# Side-chain preferences of a nanobody interface with glycine cleavage system protein H

A glutamate on one strand of glycine cleavage system protein H from *Lapidilactobacillus* lies within reach of all three complementarity-determining regions (CDRs) of the nanobody examined here. Every structure and binding outcome described below is a computational prediction, not a measurement.

Target sequence, possibly a single domain: MTEQTYFWQEKMANGQIKLGLNQSAREELGQVKYAELPQVDQKLAIGDTLLAVEAQKMVQDLPTPIAGRIVATHEALTTTPELLDTDDDQENWIAIVDQD

Starting nanobody: QVQLQESGGGLVQAGSSLRLACAATGSSVSYLVVGWYRQAPGKQRGMVAIIHRDGSTNYADSVKGRFTISRDNAKNTVYLQMNSLKPEDTATYYCHAVSRGGGGGRFGFDRYWGQGTQVTVSS

Computed backbone of the complex, before any changes:
């Protein structure tokens, strides 16, 4: 049985939520070859795509676990998607979401 | 628009080989991530093999060493060579292709499925 959770979540001091790729997702996906990010100011409902990845083991649109407005994205992922392969939250983060 | 047509399925005895073909139109297969998926009655559709734009491959554990995915750019076709077939390989096999999504307001990937080809392996 595999739980379909792809992201770690960190509540920031200002109440916004930072999301990044968790270890279970990295193991399931394998090496990331290409990634697409949502747009800043885009509003997401639960189930909308947070990250689209082309990876060694699969190509998948990964759904957001939380609803909210995208306030920032990790733009480096569009040119250096291998940052998602690391265990370092400073490198594998994807987006910051404002739920309100 | 990408269209995919599978062929090569059939009824075979255990231990036999089959080669499935997925012929693509509307894009070069070199621009696509192409995979084979299968679904047996009462089961969920599952990945069998995938070939990436750079030619690297990945396989489900149940078929490693027996199945080989390959790509022929001149024929715009992806193949699945299935050796040492077992009754548990019985399924409808689907070709699946993914292209990178474009502008025009769509985020994510474009996905295309073939109609499927039946493989039945008798003991």

Numbering runs sequentially along each chain and follows no antibody scheme. The glutamate is target E54, which initially forms salt bridges with binder R53 (CDR2) and R100 (CDR3) and touches binder V33 (CDR1) and F109 (CDR3). Mutations are always in the binder. Each mutant is built from and compared with the incumbent, the best design up to that point.

## 1. I50V/S56R

The CDR2 mutant I50V/S56R is far less likely to bind, by the model. Binder I50 originally grazes target K57 and M58, and binder S56 grazes target K33. The mutant cannot be placed reliably on the target. An arginine so near a lysine may be repelled, but the shortening of position 50 could also be responsible.

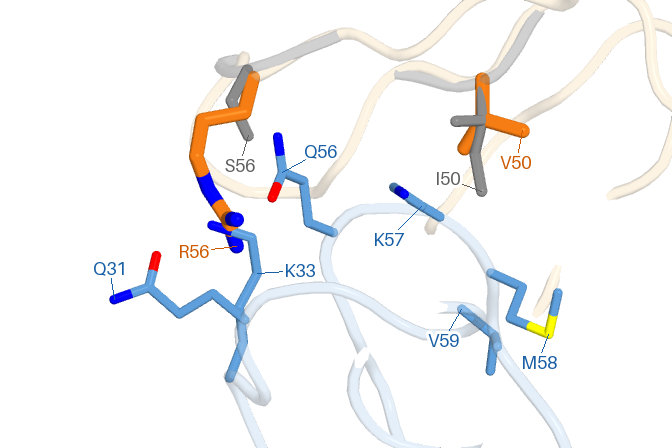
I50V/S56R is overlaid on the earlier pose near target K33, K57 and M58, with old side chains gray, new ones orange and target residues blue. Only one of the repeated predictions is pictured each time, with dashes for its possible hydrogen bonds; the discussion ignores those that don't recur across predictions.

## 2. F107V

F107V, in CDR3, is predicted to be strongly advantageous and becomes the incumbent. Valine keeps the phenylalanine's contacts with target E36, L37, P38 and T49 but no longer reaches L50 or A52. The backbone of binder F109 gains a hydrogen bond to target D61, while binder N58 stops resting on target K57. Removing the ring plausibly lets the loop settle more comfortably.

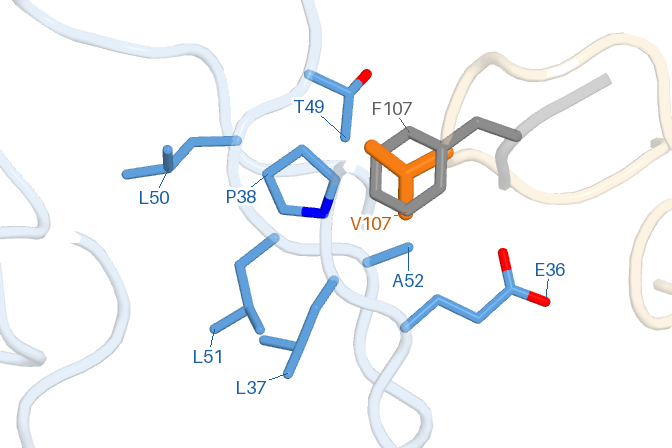
F107V is shown with target E36, L37, P38, T49, L50 and A52.

## 3. G101R/F109L

By the model, the CDR3 pair G101R/F109L makes binding less likely. Binder F109 spreads over target Y34, A52, V53, E54 and V59, whereas leucine keeps only A52 and the backbone bond to D61. Binder R101 finds no lasting partner where glycine brushed target E36. Uncovering this largely nonpolar patch is a probable cost, although neither mutation is tested alone.

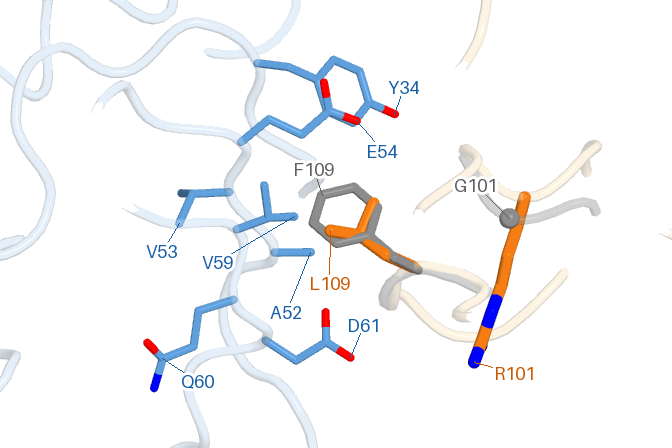
G101R/F109L is shown with target Y34, A52, V53, E54 and V59.

## 4. D54Q/R100M

D54Q/R100M is predicted to be damaging. In CDR2, glutamine gives up the salt bridge between binder D54 and target K33. In CDR3, methionine lies against target Y34 and E54 but cannot pair with the glutamate as R100 does. A new hydrogen bond from binder H52 to target E54 apparently fails to compensate for the lost charge pairing.

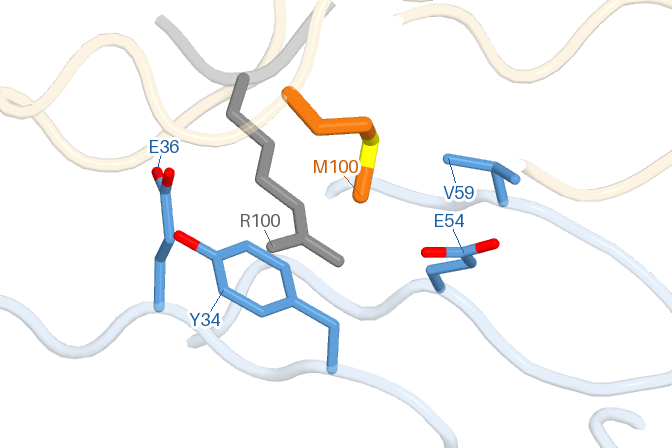
R100M, from the D54Q/R100M mutant, is shown with target Y34 and E54.

## 5. H52L/V107Y

The model rates H52L/V107Y much less likely to bind. Binder H52, in CDR2, hydrogen-bonds to the backbone of target A55 and Q56. Leucine has no polar side-chain atoms and retains only contact with target K33. Binder Y107 bonds to the backbone of target T49, but the bond from binder F109 to target D61 disappears. The missing histidine, the returning aromatic bulk or both may be at fault.

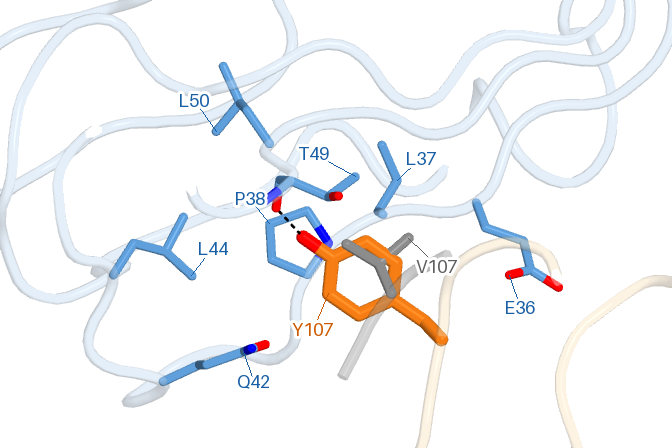
V107Y, from the H52L/V107Y mutant, is shown with target E36, L37, P38 and T49.

## 6. R53V/F109W

Severe damage is predicted for R53V/F109W. Valine removes the salt bridge from binder R53 to target E54. Tryptophan extends the phenylalanine's footprint to target Q60 and D61 and bonds to the backbone of target V53 and Q60. However, binder H52 loses its bond to target A55, and binder G108 its bond to target E36. A broader footprint does not guarantee a better prediction.

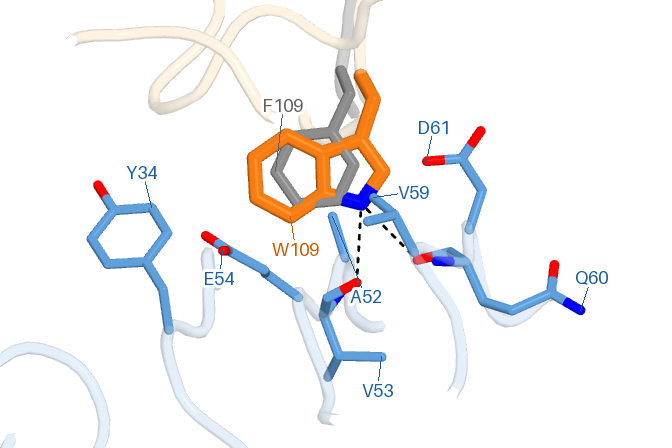
F109W, from the R53V/F109W mutant, is shown with target Y34, V53, E54, Q60 and D61.

## 7. R100F/G101R/G102R/F109L

The CDR3 mutant R100F/G101R/G102R/F109L is more likely to bind, by the model, and replaces the incumbent. Binder F100 trades a salt bridge for broad contact with target Y34, E36, A52, V53, E54 and V59, much of it formerly covered by F109. Binder L109 lies against target A52, V59, Q60 and D61, and binder H52 and R53 gain hydrogen bonds to target E54. Neither new arginine engages the target firmly.

Since G101R/F109L is unfavorable by itself, the recovery comes from adding R100F and G102R. The contacts suggest that the new ring fills the space vacated at position 109.

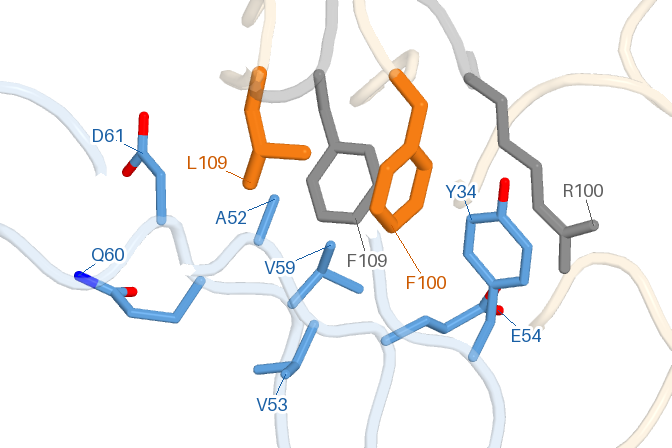
R100F and F109L are shown with target Y34, A52, V53, E54, V59 and D61.

## 8. F100L

F100L is predicted to be highly damaging. Leucine holds on to target Y34 and E54 but loses E36, A52, V53 and V59. This single mutation shows that the modelled interface depends on binder F100, probably because a flat ring spans the strand surface better than a branched aliphatic group.

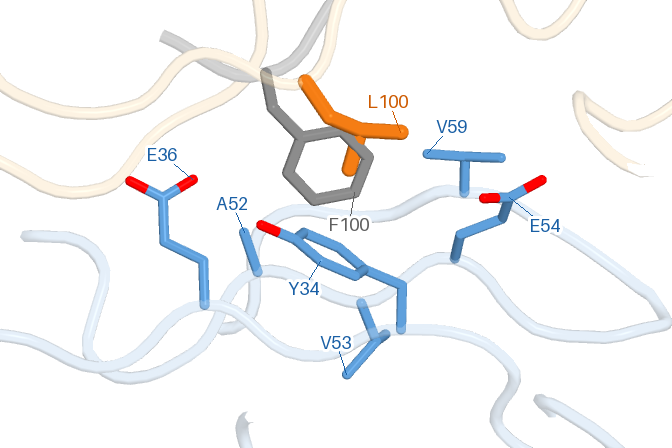
F100L is shown with target Y34, E36, A52, V53, E54 and V59.

## 9. V107M

V107M is predicted to be tolerated, with no clear gain, so valine stays. Methionine additionally reaches target L50 and L51, and backbone bonds form from binder G105 to target Q42 and from binder L109 to target D61. Binder R106 loses its bond to the backbone of target K43, and L109 leaves target A52. These exchanges appear to cancel.

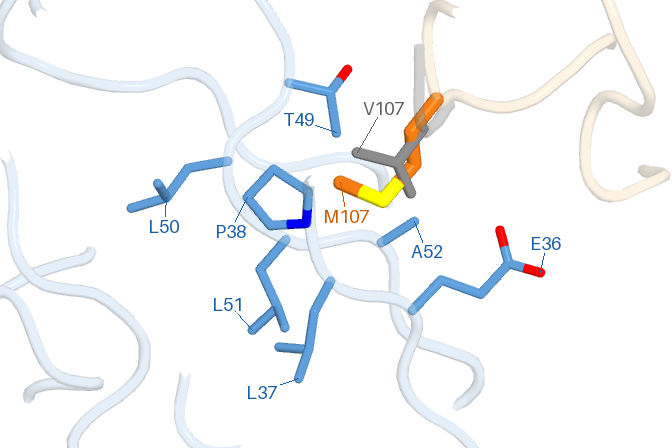
V107M is shown with target P38, T49, L50 and L51.

## 10. N58H/F100M

With N58H/F100M, the modelled likelihood of binding falls. In CDR2, histidine replaces the hydrogen bond from binder N58 to target Q56 with contact against target K57. Binder M100 covers target Y34, A52 and V53 but misses E36, E54 and V59. The result is consistent with a preference for the ring, though N58H may contribute.

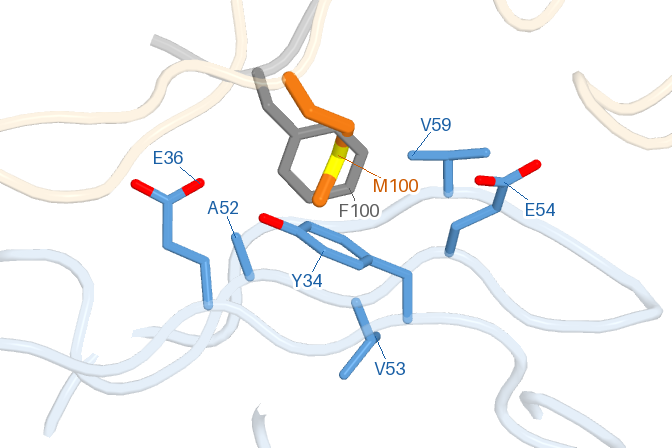
F100M, from the N58H/F100M mutant, is shown with target Y34, A52, V53 and E54.

## 11. V107L/G108N

The adjacent CDR3 mutations V107L/G108N are predicted to be very damaging. Leucine preserves valine's contacts and adds target L51. Asparagine loses the glycine's light contact with target T49, A52 and D61, and binder F100 withdraws from target E36. The loop may need glycine's backbone freedom at position 108, but an unsuitable leucine shape cannot be excluded.

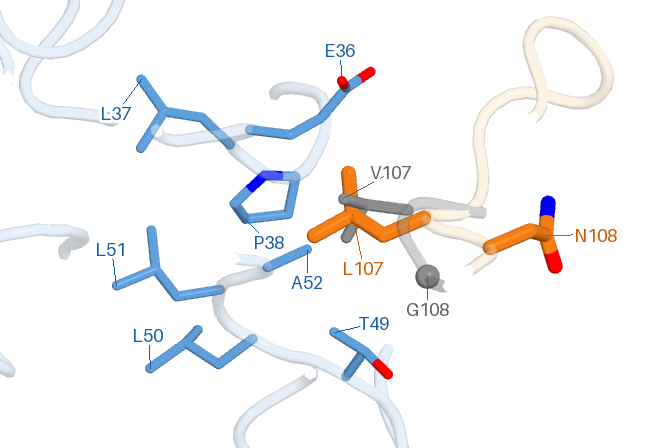
V107L/G108N is shown with target E36, T49, L51 and A52.

## 12. V33I/V107I

V33I/V107I is predicted to be advantageous and is carried forward as the incumbent. In CDR1, isoleucine meets the same target residues as valine, E54 and V59. Binder I107 adds target L51, and backbone bonds appear from binder G105 to target Q42 and from binder L109 to target D61, although L109 leaves target A52. Each mutation adds a carbon while preserving β-branching, which may fill space with little disturbance. Their separate contributions are unknown.

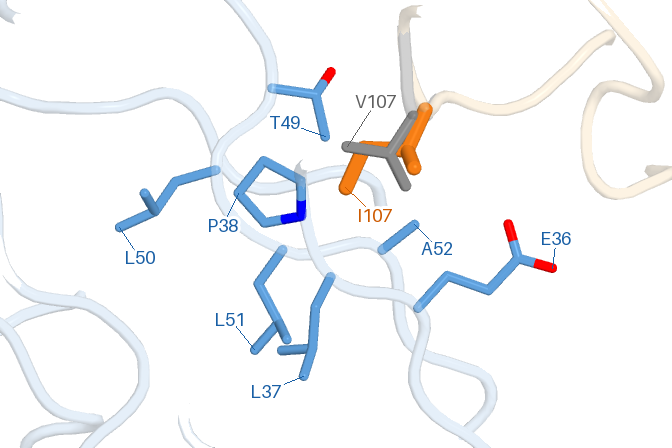
V107I, from the V33I/V107I mutant, is shown with target E36, L37, P38, T49 and L51.

## 13. I33R

I33R leaves the nanobody far less likely to bind, by the model. Arginine still touches target E54 and V59 but forms no salt bridge with the glutamate. Binder H52 loses its bond to target A55, and binder R106 its contact with target Q42. The long, charged side chain probably disturbs a space suited to a compact nonpolar one.

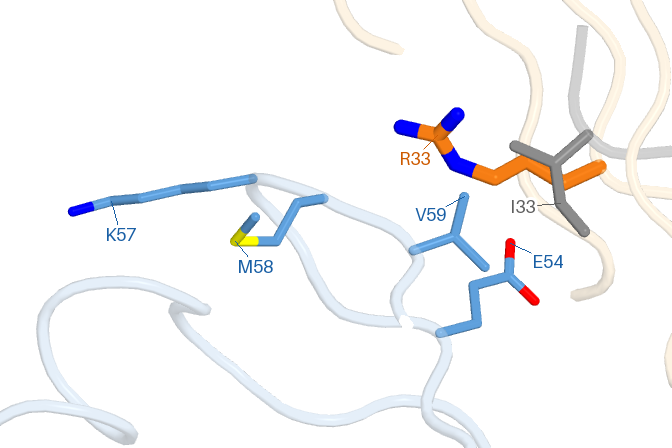
I33R is shown with target E54, K57, M58 and V59.

## 14. I33L

The prediction for I33L is that it is damaging. Leucine contacts target E54 and V59 just as isoleucine does, so its direct partners do not explain the result. Binder H52 and R106 suffer the same losses as with I33R. Because the two residues are isomers, the position of the branch presumably matters.

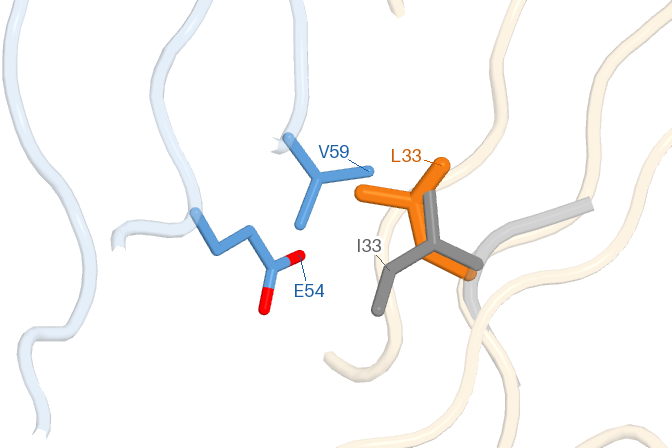
I33L is shown with target E54 and V59.

## 15. R53Y

Binding is less likely with R53Y, according to the model. Tyrosine keeps the backbone hydrogen bond to target E54 but loses the salt bridge, and binder H52 releases target A55. New salt bridges, from binder R102 to target E36 and binder R111 to target D61, do not make up the deficit. This suggests that the location of a charge pair matters.

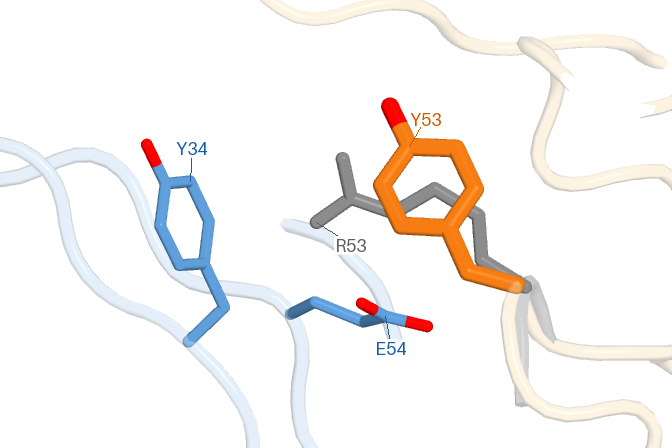
R53Y is shown with target Y34 and E54.

## 16. R101K

The model treats R101K as tolerated, and the incumbent is unchanged. Both side chains are positive and only skim target E36, which may explain their equivalence. Binder R106 loses contact with target Q42 at no evident cost.

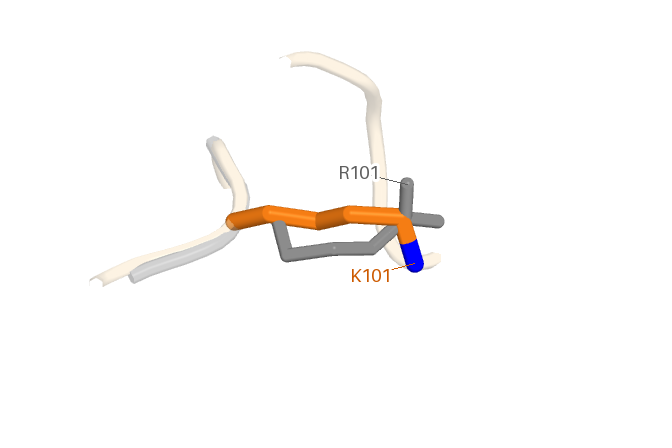
R101K is shown with no target residue near enough to be drawn.

## 17. I33P/H52K/F100R/L109S

I33P/H52K/F100R/L109S, spanning all three CDRs, is predicted to be severely damaging. No dependable binding arrangement emerges. The mutant replaces the histidine that bonds to target E54, A55 and Q56, along with the nonpolar side chains that meet target V59, and proline also constrains the CDR1 backbone. The damage cannot be assigned to any one change.

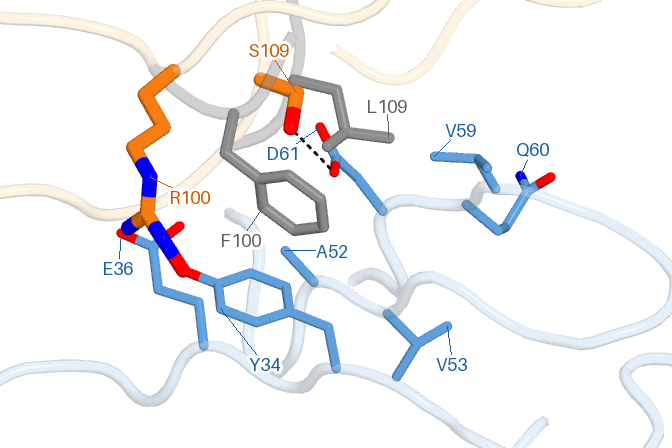
F100R and L109S, from the quadruple mutant, are shown with target Y34, A52, V53, V59 and D61.

## 18. R53T

R53T lowers the modelled likelihood of binding. Threonine only grazes target E54, losing both the salt bridge and the backbone hydrogen bond, and binder F100 loses contact with target V59. Together with the tyrosine and valine mutants, this points to a need for a long, positive side chain at binder position 53.

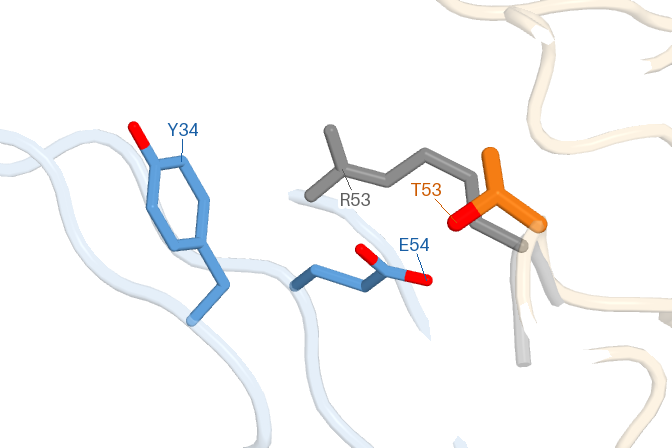
R53T is shown with target Y34 and E54.

## The resulting design

The best design is mutant 12, which differs from the start by V33I/R100F/G101R/G102R/F107I/F109L. By the model, it is far more likely to bind than the starting nanobody, and its interface is predicted with confidence.

Final nanobody: QVQLQESGGGLVQAGSSLRLACAATGSSVSYLIVGWYRQAPGKQRGMVAIIHRDGSTNYADSVKGRFTISRDNAKNTVYLQMNSLKPEDTATYYCHAVSFRRGGGRIGLDRYWGQGTQVTVSS

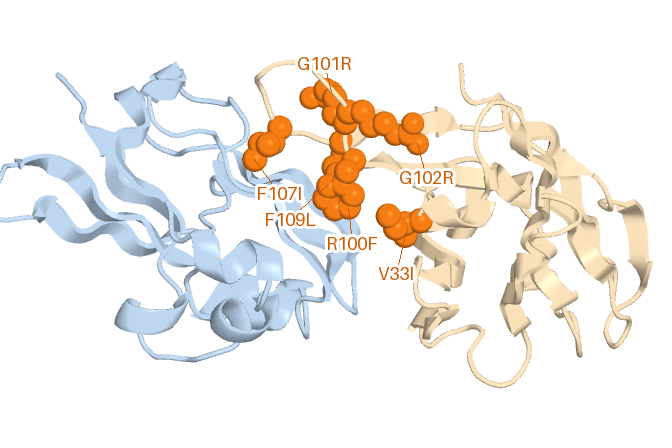
The final complex has the target in pale blue, the binder in pale orange and the side chains that differ from the start as orange spheres.

## What the predictions favor

The predictions favor an aromatic ring across the target strands around Y34, A52, V53 and V59. Binder F100 supplies it, and leucine at position 109 works well in its company. At target E54, they favor a salt bridge from binder R53 and nonpolar contact from isoleucine at binder position 33. Binder H52 bonds to the same glutamate and the adjoining backbone, and binder D54 pairs with target K33. Both are worth retaining, although each is changed only alongside other mutations.

Near target L37, P38 and T49, binder position 107 does well with valine or isoleucine and tolerates methionine. Glycine is the safer choice at position 108, while position 101 accepts arginine or lysine. Binder G105, R106 and R111 add polar contacts but are not varied.

The model argues against phenylalanine at binder position 107, leucine or arginine at 33, an uncharged residue at 53, and leaving both 100 and 109 without a ring. Additional contacts are a poor guide when they come at the expense of these features.